# Tuning a minibinder against a phage head-tail connector protein

The target was the phage gp6-like head-tail connector protein from Rhodovulum viride.

Target sequence: MILAEIPPLGVSVEAYKRASHWEGDADNSRIEACLAAAQSAVETATRRPLTLRRVRFETAAGQGRRWWVPVAPARELLGVTWSGASGEIPLDPGAARLLFPDSEPQILFAERALGVVPDGAPLSITLSVGPDIVPPTLAQAVILIARD

Starting minibinder: MKELRKLFIKFVKNPDEYSTDEIIEVIKKHFSDEEIDRAQKKLEEHEYYYDREAILVLFTLLITEREKRNQ

Co-folded model of the target and the binder:
């Protein structure tokens, strides 16, 4: 999984300051850094994104019609590309579908798409993943860690 | 209370060093059955927590409730 962007914080600096009774704005940048680190730790420990973000997964073609997304929830399939001799080549819209986005998210490839991609070619799958709202108890876990 | 937070942070930051069973034993050592039952009822409000996620959420709830009582 490759993040294309810095993930949004699930716990804002202001929410953290209210929860910890922190006064003043002098430490806002330090607090933001602590929240980002705490969020990353919780995401690693739970193997779940806490906020909505775009991610890119790298795999190889020729592994069948289904590819299981290693994170949930998956919100939207944004695109699939494969690497040919001349660069990255997108699959047509509709050549791949996202199934079961909230439970066991999977990408199902159309038979015609499999026929044009050489076996073993690098395949890049871009999705939006993560919840609309950070789960409240995991937000509390982030706060507990950030206070350290 | 500081000890409980340190244990929680240690488990989150070292996910490959501690099994789910080890975390459960720490929870049972430090919290009463009543506290655990009450926190588990709150956990049931969350639809799709998996084993490890569920245990860490339970620990978070337990620490949060204990901190409220001590204030």
């Amino acid at each position: 999984m490759i993040l294309a962007e810095i993930p949004p914080l699930g716990v804002s600096v202001e929410a953290y300051k209210r929860a910890s009774h922190w006064e003043g704005d002098a430490d806002n940048s330090r607090i933001e850094a602590c929240l980002a680190a705490a969020q990353s730790a919780v995401e690693t420990a739970t193997r779940r994104p806490l906020t909505l973000r775009r991610v890119r997964f790298e795999t190889a073609a020729g592994q069948g019609r289904r590819w299981w997304v290693p994170v949930a929830p998956a919100r939207e399939l944004l695109g699939v590309t494969w690497s040919g001799a001349s660069g990255e080549i997108p699959l047509d819209p509709g050549a791949a579908r996202l199934l079961f986005p909230d439970s066991e998210p999977q990408i199902l490839f159309a038979e015609r798409a499999l026929g044009v991609v050489p076996d073993g070619a690098p395949l890049s799958i871009t999705l939006s993943v993560g919840p609309d709202i950070v789960p409240p108890t995991l937000a509390q876990a982030v706060i507990l860690i950030a206070r350290d | 209370m500081k000890e409980l937070r340190k244990l929680f942070i240690k488990f989150v930051k070292n996910p490959d060093e501690y099994s789910t069973d080890e975390i459960i034993e720490v929870i049972k050592k430090h919290f009463s059955d009543e506290e655990i039952d009450r926190a588990q009822k709150k956990l049931e409000e969350h639809e799709y927590y998996y084993d490890r996620e569920a245990i860490l959420v339970l620990f978070t709830l337990l620490i949060t409730e204990r901190e409220k009582r001590n204030q």

All structures and binding outcomes described here were computed, not measured.

## Candidate 1: R52K/L56K

Our model suggested that R52K/L56K hindered recognition of the target. In the binder's fourth helix, Arg52 had hydrogen-bonded to the backbone of target Ala45, and Leu56 had rested against the same residue. The variant could not be placed reliably, though a charged lysine plausibly suited that nonpolar spot poorly. The starting design remained the template.

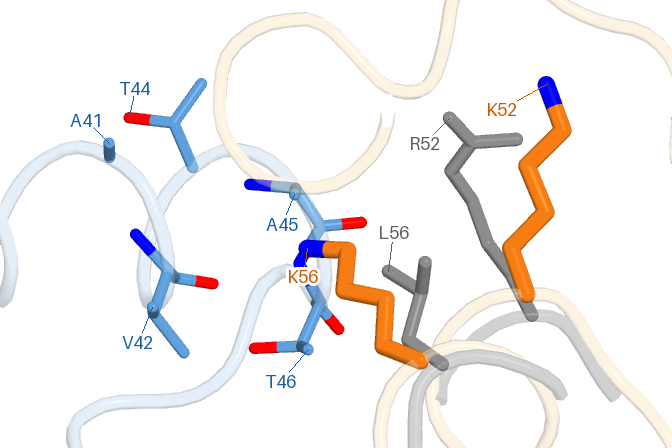
R52K/L56K laid onto the earlier pose near target Ala45 and Thr46, with old side chains gray, new ones orange and target residues blue. The close-ups each come from a single predicted structure, whose polar contacts are dashed; only those that persist from model to model count as bonds in the text.

## Candidate 2: I9V/E47R/Y50T

With I9V/E47R/Y50T, predicted binding appeared enhanced. In the binder's first helix, Val9 kept isoleucine's contacts with target Ile145 and Asp148. Loop residue Glu47 had lacked a steady partner, whereas Arg47 met target Asp102 and hydrogen-bonded through its backbone to target Arg48. Binder position 50 stayed marginal, and Tyr49 gained target Ala72.

Swapping a negative charge for a positive one near an aspartate may have helped, but no replacement was tested alone. This became the template.

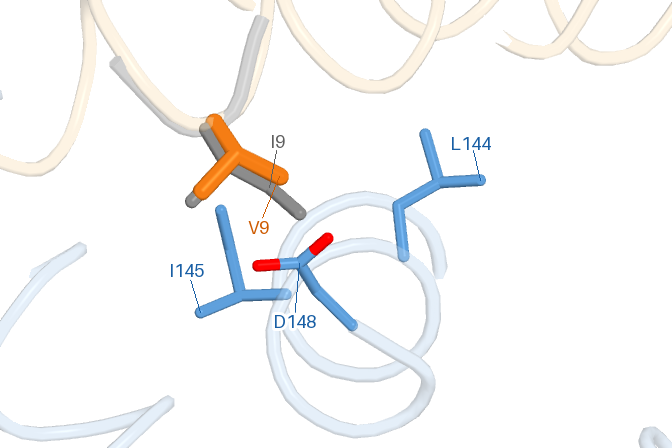
I9V beside target Leu144, Ile145 and Asp148.

## Candidate 3: Y49D/L61I

The computed call for Y49D/L61I was that binding went down. The binder's Tyr49 had lain against target Arg48, Ala72, Pro73 and Ser103 and hydrogen-bonded to the backbone of Asp102. Aspartate offered only a salt bridge to Arg48, perhaps too little compensation. In the fourth helix, binder Ile61 touched target Thr137 as leucine had. The template stayed.

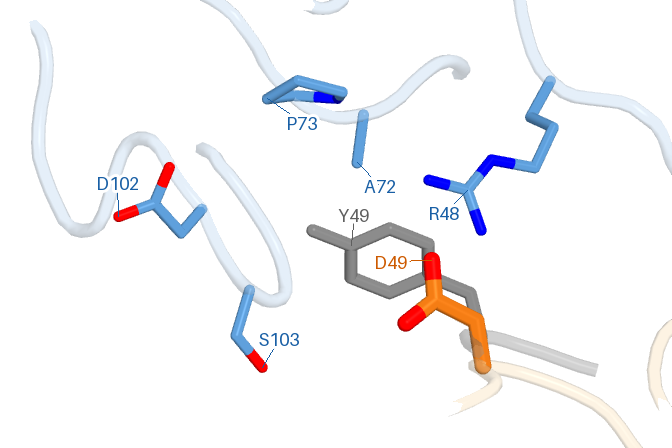
Y49D among target Arg48, Ala72, Pro73, Asp102 and Ser103.

## Candidate 4: Y49Q/L61T

The Y49Q/L61T variant was predicted to bind about as strongly as the template. Of tyrosine's partners, binder Gln49 kept only target Arg48, and binder Thr61 merely grazed target Thr137. The contacts did not explain why these losses cost so little, but the aromatic ring was apparently dispensable. Neither replacement was kept.

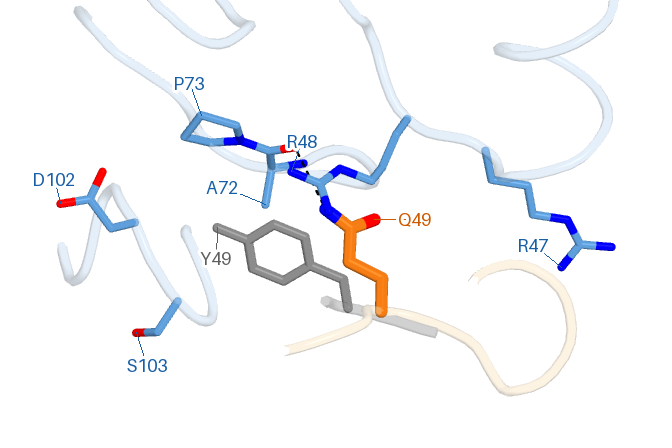
Y49Q near target Arg47, Arg48, Ala72 and Asp102.

## Candidate 5: F8L/E53D/V57P

There was reason to expect that F8L/E53D/V57P made binding much weaker, and no dependable pose emerged. In the template, binder Phe8 covered target Ala141, Leu144 and Ile145, Glu53 formed a salt bridge with target Arg48, and Val57 sat against target Thr137 and Leu138. Leucine offers less surface, aspartate has less reach and proline disrupts helices, so any of them could have contributed. All were discarded.

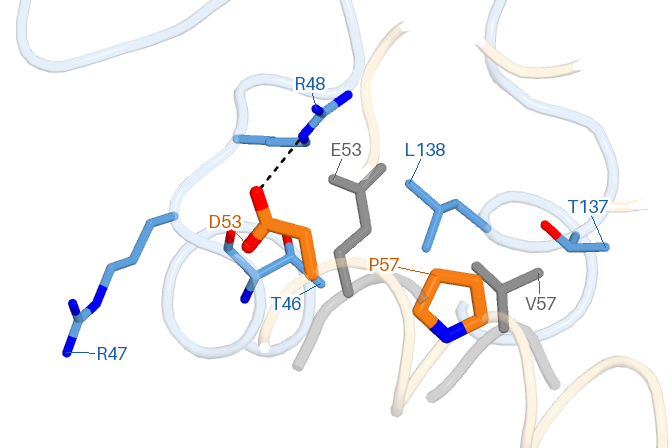
E53D and V57P near target Thr46, Arg48, Thr137 and Leu138.

## Candidate 6: R52K/E53Q/E67L

The model suggested that R52K/E53Q/E67L hindered recognition. Binder Lys52 only brushed target Ala45, like the arginine in this template. Binder Gln53 touched target Thr46 and Leu138 but lost the salt bridge to Arg48, while binder Leu67 gave up the one to target Arg147. Removing acidic partners from the target's arginines was a likely cause, and the template was retained.

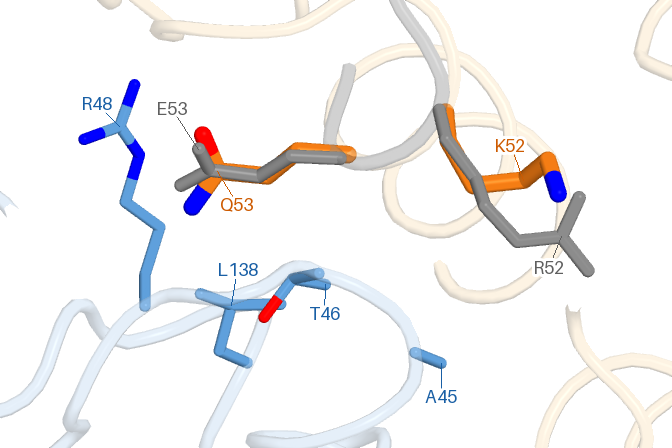
E53Q and R52K beside target Ala45, Thr46, Arg48 and Leu138.

## Candidate 7: V9L/L56F

In the presence of V9L/L56F, modelled binding appeared diminished. Binder Val9 had fitted against target Ile145 and Asp148, while Leu56 lightly touched target Ala45 and Thr46. Both replacements added bulk and may have crowded the interface, although the pose was too uncertain to show this. They were dropped.

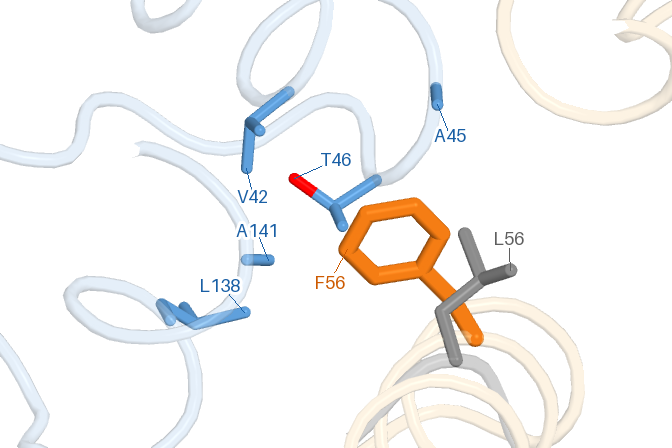
L56F near target Val42, Ala45, Thr46, Leu138 and Ala141.

## Candidate 8: F8R/R47H

For F8R/R47H, the predicted call was binding sharply down, with no trustworthy pose. The binder lost both the Phe8 ring and the Arg47 side chain beside target Asp102. Bringing a charge to the hydrophobic patch of target Ala141, Leu144 and Ile145 seemed the likelier problem. The template was unchanged.

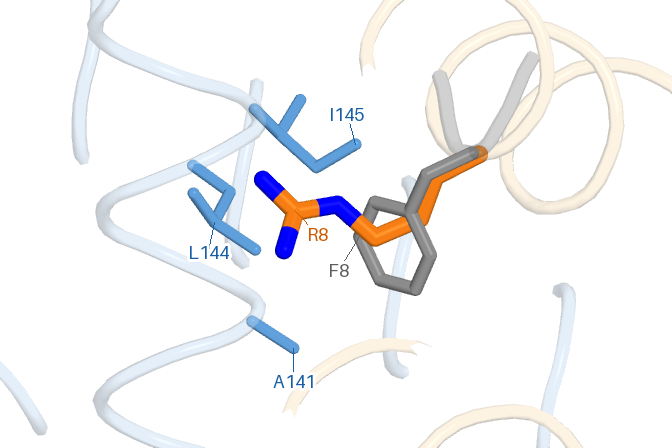
F8R laid onto the earlier pose beside target Ala141, Leu144 and Ile145.

## Candidate 9: V9Y/Y49L

The V9Y/Y49L variant probably bound less strongly, according to the model, and it docked differently. Binder position 9 left target Ile145 and Asp148 for Gln140. Binder Leu49 lay against target Thr46 and Arg47, with a backbone hydrogen bond to Arg48. Tyrosine may have been too large for valine's place, though either replacement could have driven the shift. Neither was carried forward.

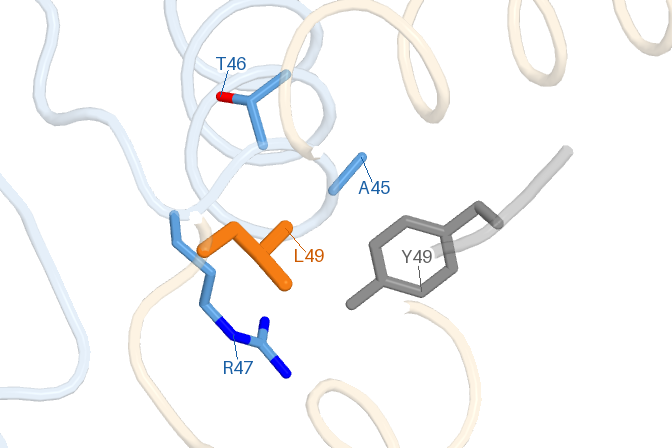
Y49L near target Ala45, Thr46 and Arg47, with the old binder laid onto the new pose.

## Candidate 10: I63T

There were grounds to expect weaker binding from I63T. In the binder's fourth helix, Ile63 had leaned on target Leu144, which the smaller, more polar threonine hardly reached. Binder Arg52 also came near the like-charged target Arg47. Lost hydrophobic contact offered a simple explanation, and isoleucine stayed.

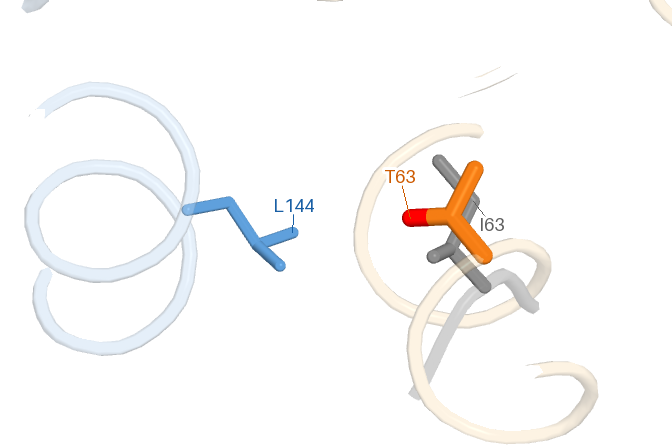
I63T beside target Leu144.

## Candidate 11: K13R/E53P

Our model suggested that K13R/E53P impaired recognition, and it settled on no clear pose. Binder Lys13, in the first helix, had only skimmed target Ile145 and Asp148, and arginine preserved its charge. Proline was the stronger suspect, since it removed binder Glu53's salt bridge to target Arg48 and could distort the fourth helix. The template stood.

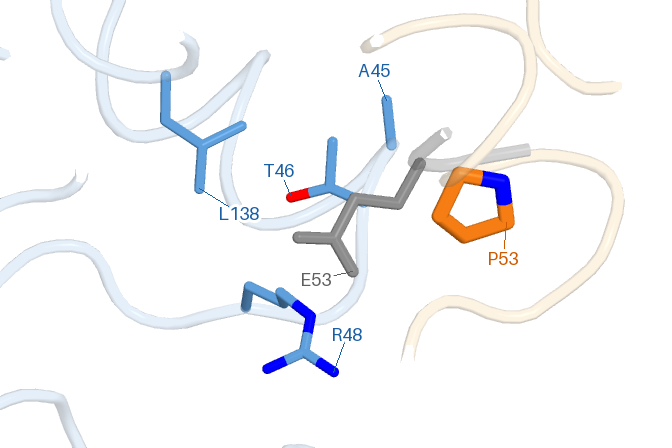
E53P near target Ala45, Thr46, Arg48 and Leu138.

## Candidate 12: R5K

With R5K in place, predicted binding appeared enhanced. In the binder's first helix, Arg5 had sat close to the positively charged target Arg147, whereas lysine settled against target Leu144. Binder Thr50 gained a hydrogen bond to the backbone of target Thr46 and binder Arg52 gained contact with target Ala45, although binder Ile63 left Leu144.

Lysine keeps the charge, so its slimmer tip may simply have fitted better. This became the template.

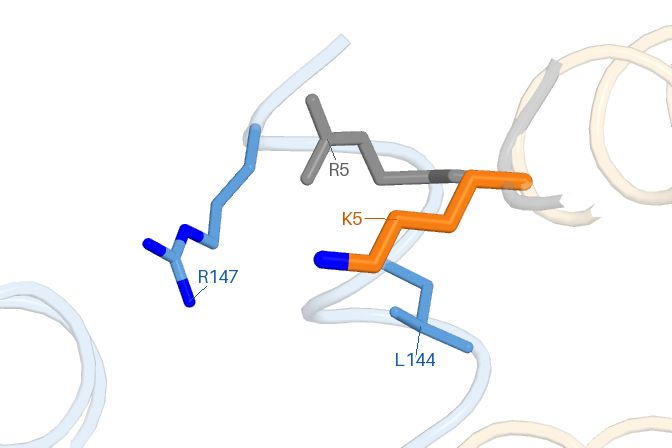
R5K beside target Leu144 and Arg147.

## Candidate 13: F8W/V12I/P15M

The computed call for F8W/V12I/P15M was binding far down. Binder Trp8 kept phenylalanine's partners, and loop residue Met15 touched target Ala45 as proline had. However, binder Ile12 retained only target Ile145, losing Ala41 and Val42, and binder Val9 slipped off Ile145. The added bulk may have unseated the first helix, which a new salt bridge between binder Asp16 and target Arg47 did not offset. The variant was set aside.

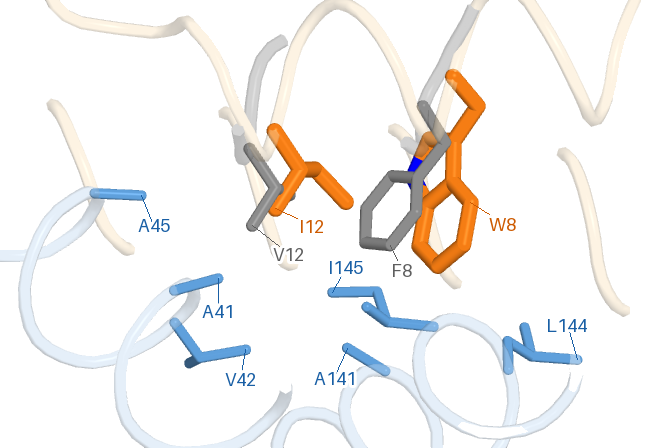
F8W and V12I against target Ala41, Val42, Ala141, Leu144 and Ile145.

## Candidate 14: R47M

The R47M variant was predicted to bind less strongly. Binder Arg47 had only grazed target Asp102 in this template, and methionine found no lasting partner. The contacts explained little, though lost electrostatic attraction may have mattered, as may binder Lys5 approaching target Arg147. Arginine was kept.

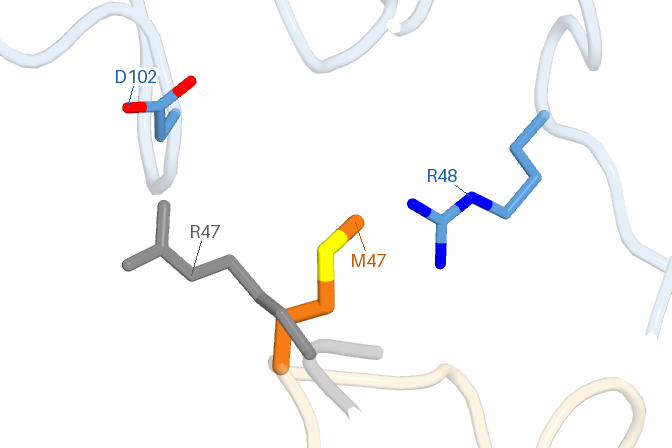
R47M near target Arg48 and Asp102.

## Candidate 15: K13F/Y49W

There was reason to expect much weaker binding from K13F/Y49W, for which the placement was uncertain. Binder Lys13 had been peripheral, while Tyr49 had nestled against target Arg48, Ala72 and Pro73 and hydrogen-bonded to the backbone of Asp102. Tryptophan might have overfilled that site, but the phenylalanine could also have been responsible. The template did not change.

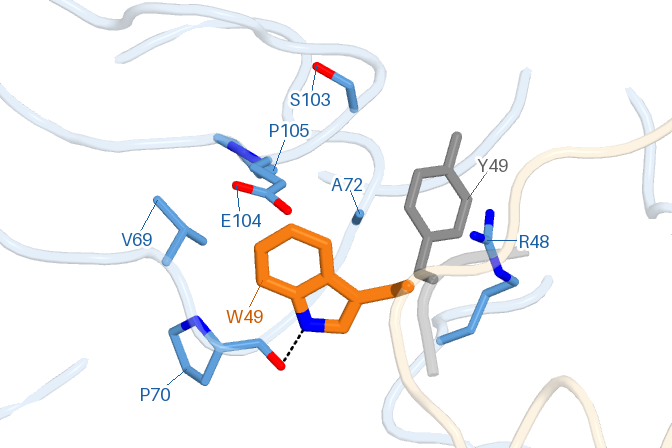
Y49W near target Arg48, Val69, Pro70, Ala72 and Ser103.

## Candidate 16: Y49N/L56I

Our model suggested that Y49N/L56I greatly enhanced recognition. Binder Asn49 traded tyrosine's packing and its bond to target Asp102 for hydrogen bonds to target Arg48 and the backbones of Thr46, Arg47 and Ala72. Binder Ile56 touched target Ala45, Thr46 and Leu138 only lightly, where leucine had packed against Ala45. Farther along that helix, binder Thr60, Ile63 and Thr64 gained target Thr137, Leu144 and Gln140, respectively.

Asparagine's short amide can both donate and accept hydrogen bonds, which plausibly suited this backbone-lined site, although its effect was not separated from isoleucine's. Both were kept.

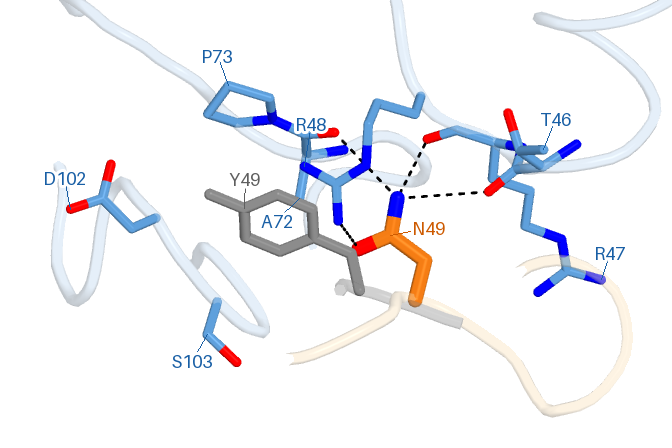
Y49N among target Thr46, Arg47, Arg48 and Ala72.

## What the predictions favored

Candidate 16 was the best design overall, carrying R5K/I9V/E47R/Y49N/Y50T/L56I. It had a confidently modelled interface and was predicted to bind far better than the start.

Final sequence: MKELKKLFVKFVKNPDEYSTDEIIEVIKKHFSDEEIDRAQKKLEEHRYNTDREAIIVLFTLLITEREKRNQ

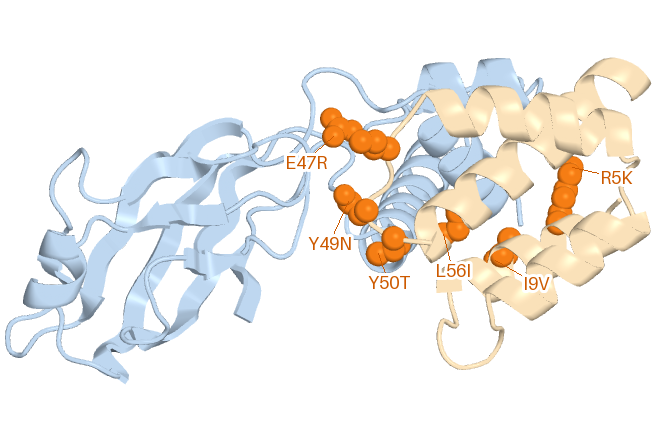
The final complex, with the target pale blue, the binder pale orange and side chains that differ from the start as orange spheres.

The predictions favored well-fitted hydrophobic side chains against the target's helices. Binder Phe8 covered target Ala141, Leu144 and Ile145, with the compact Val9 and Val12 also meeting Ile145. Binder Val57, Thr60, Leu61 and Thr64 lined the surface around target Thr137 and Gln140. Beside target Leu144, single replacements supported lysine over arginine at binder position 5 and isoleucine over threonine at 63.

At the target's loops, the preferred chemistry was polar: binder Asn49 for backbone hydrogen bonds, Glu53 for the salt bridge to target Arg48, and arginine rather than methionine at binder position 47.

The changes to avoid, mostly inferred from combined replacements, were charge at binder positions 8 and 56, large aromatics at 9 and 56, tryptophan at 8 and 49, loss of Glu53, and proline in the fourth helix.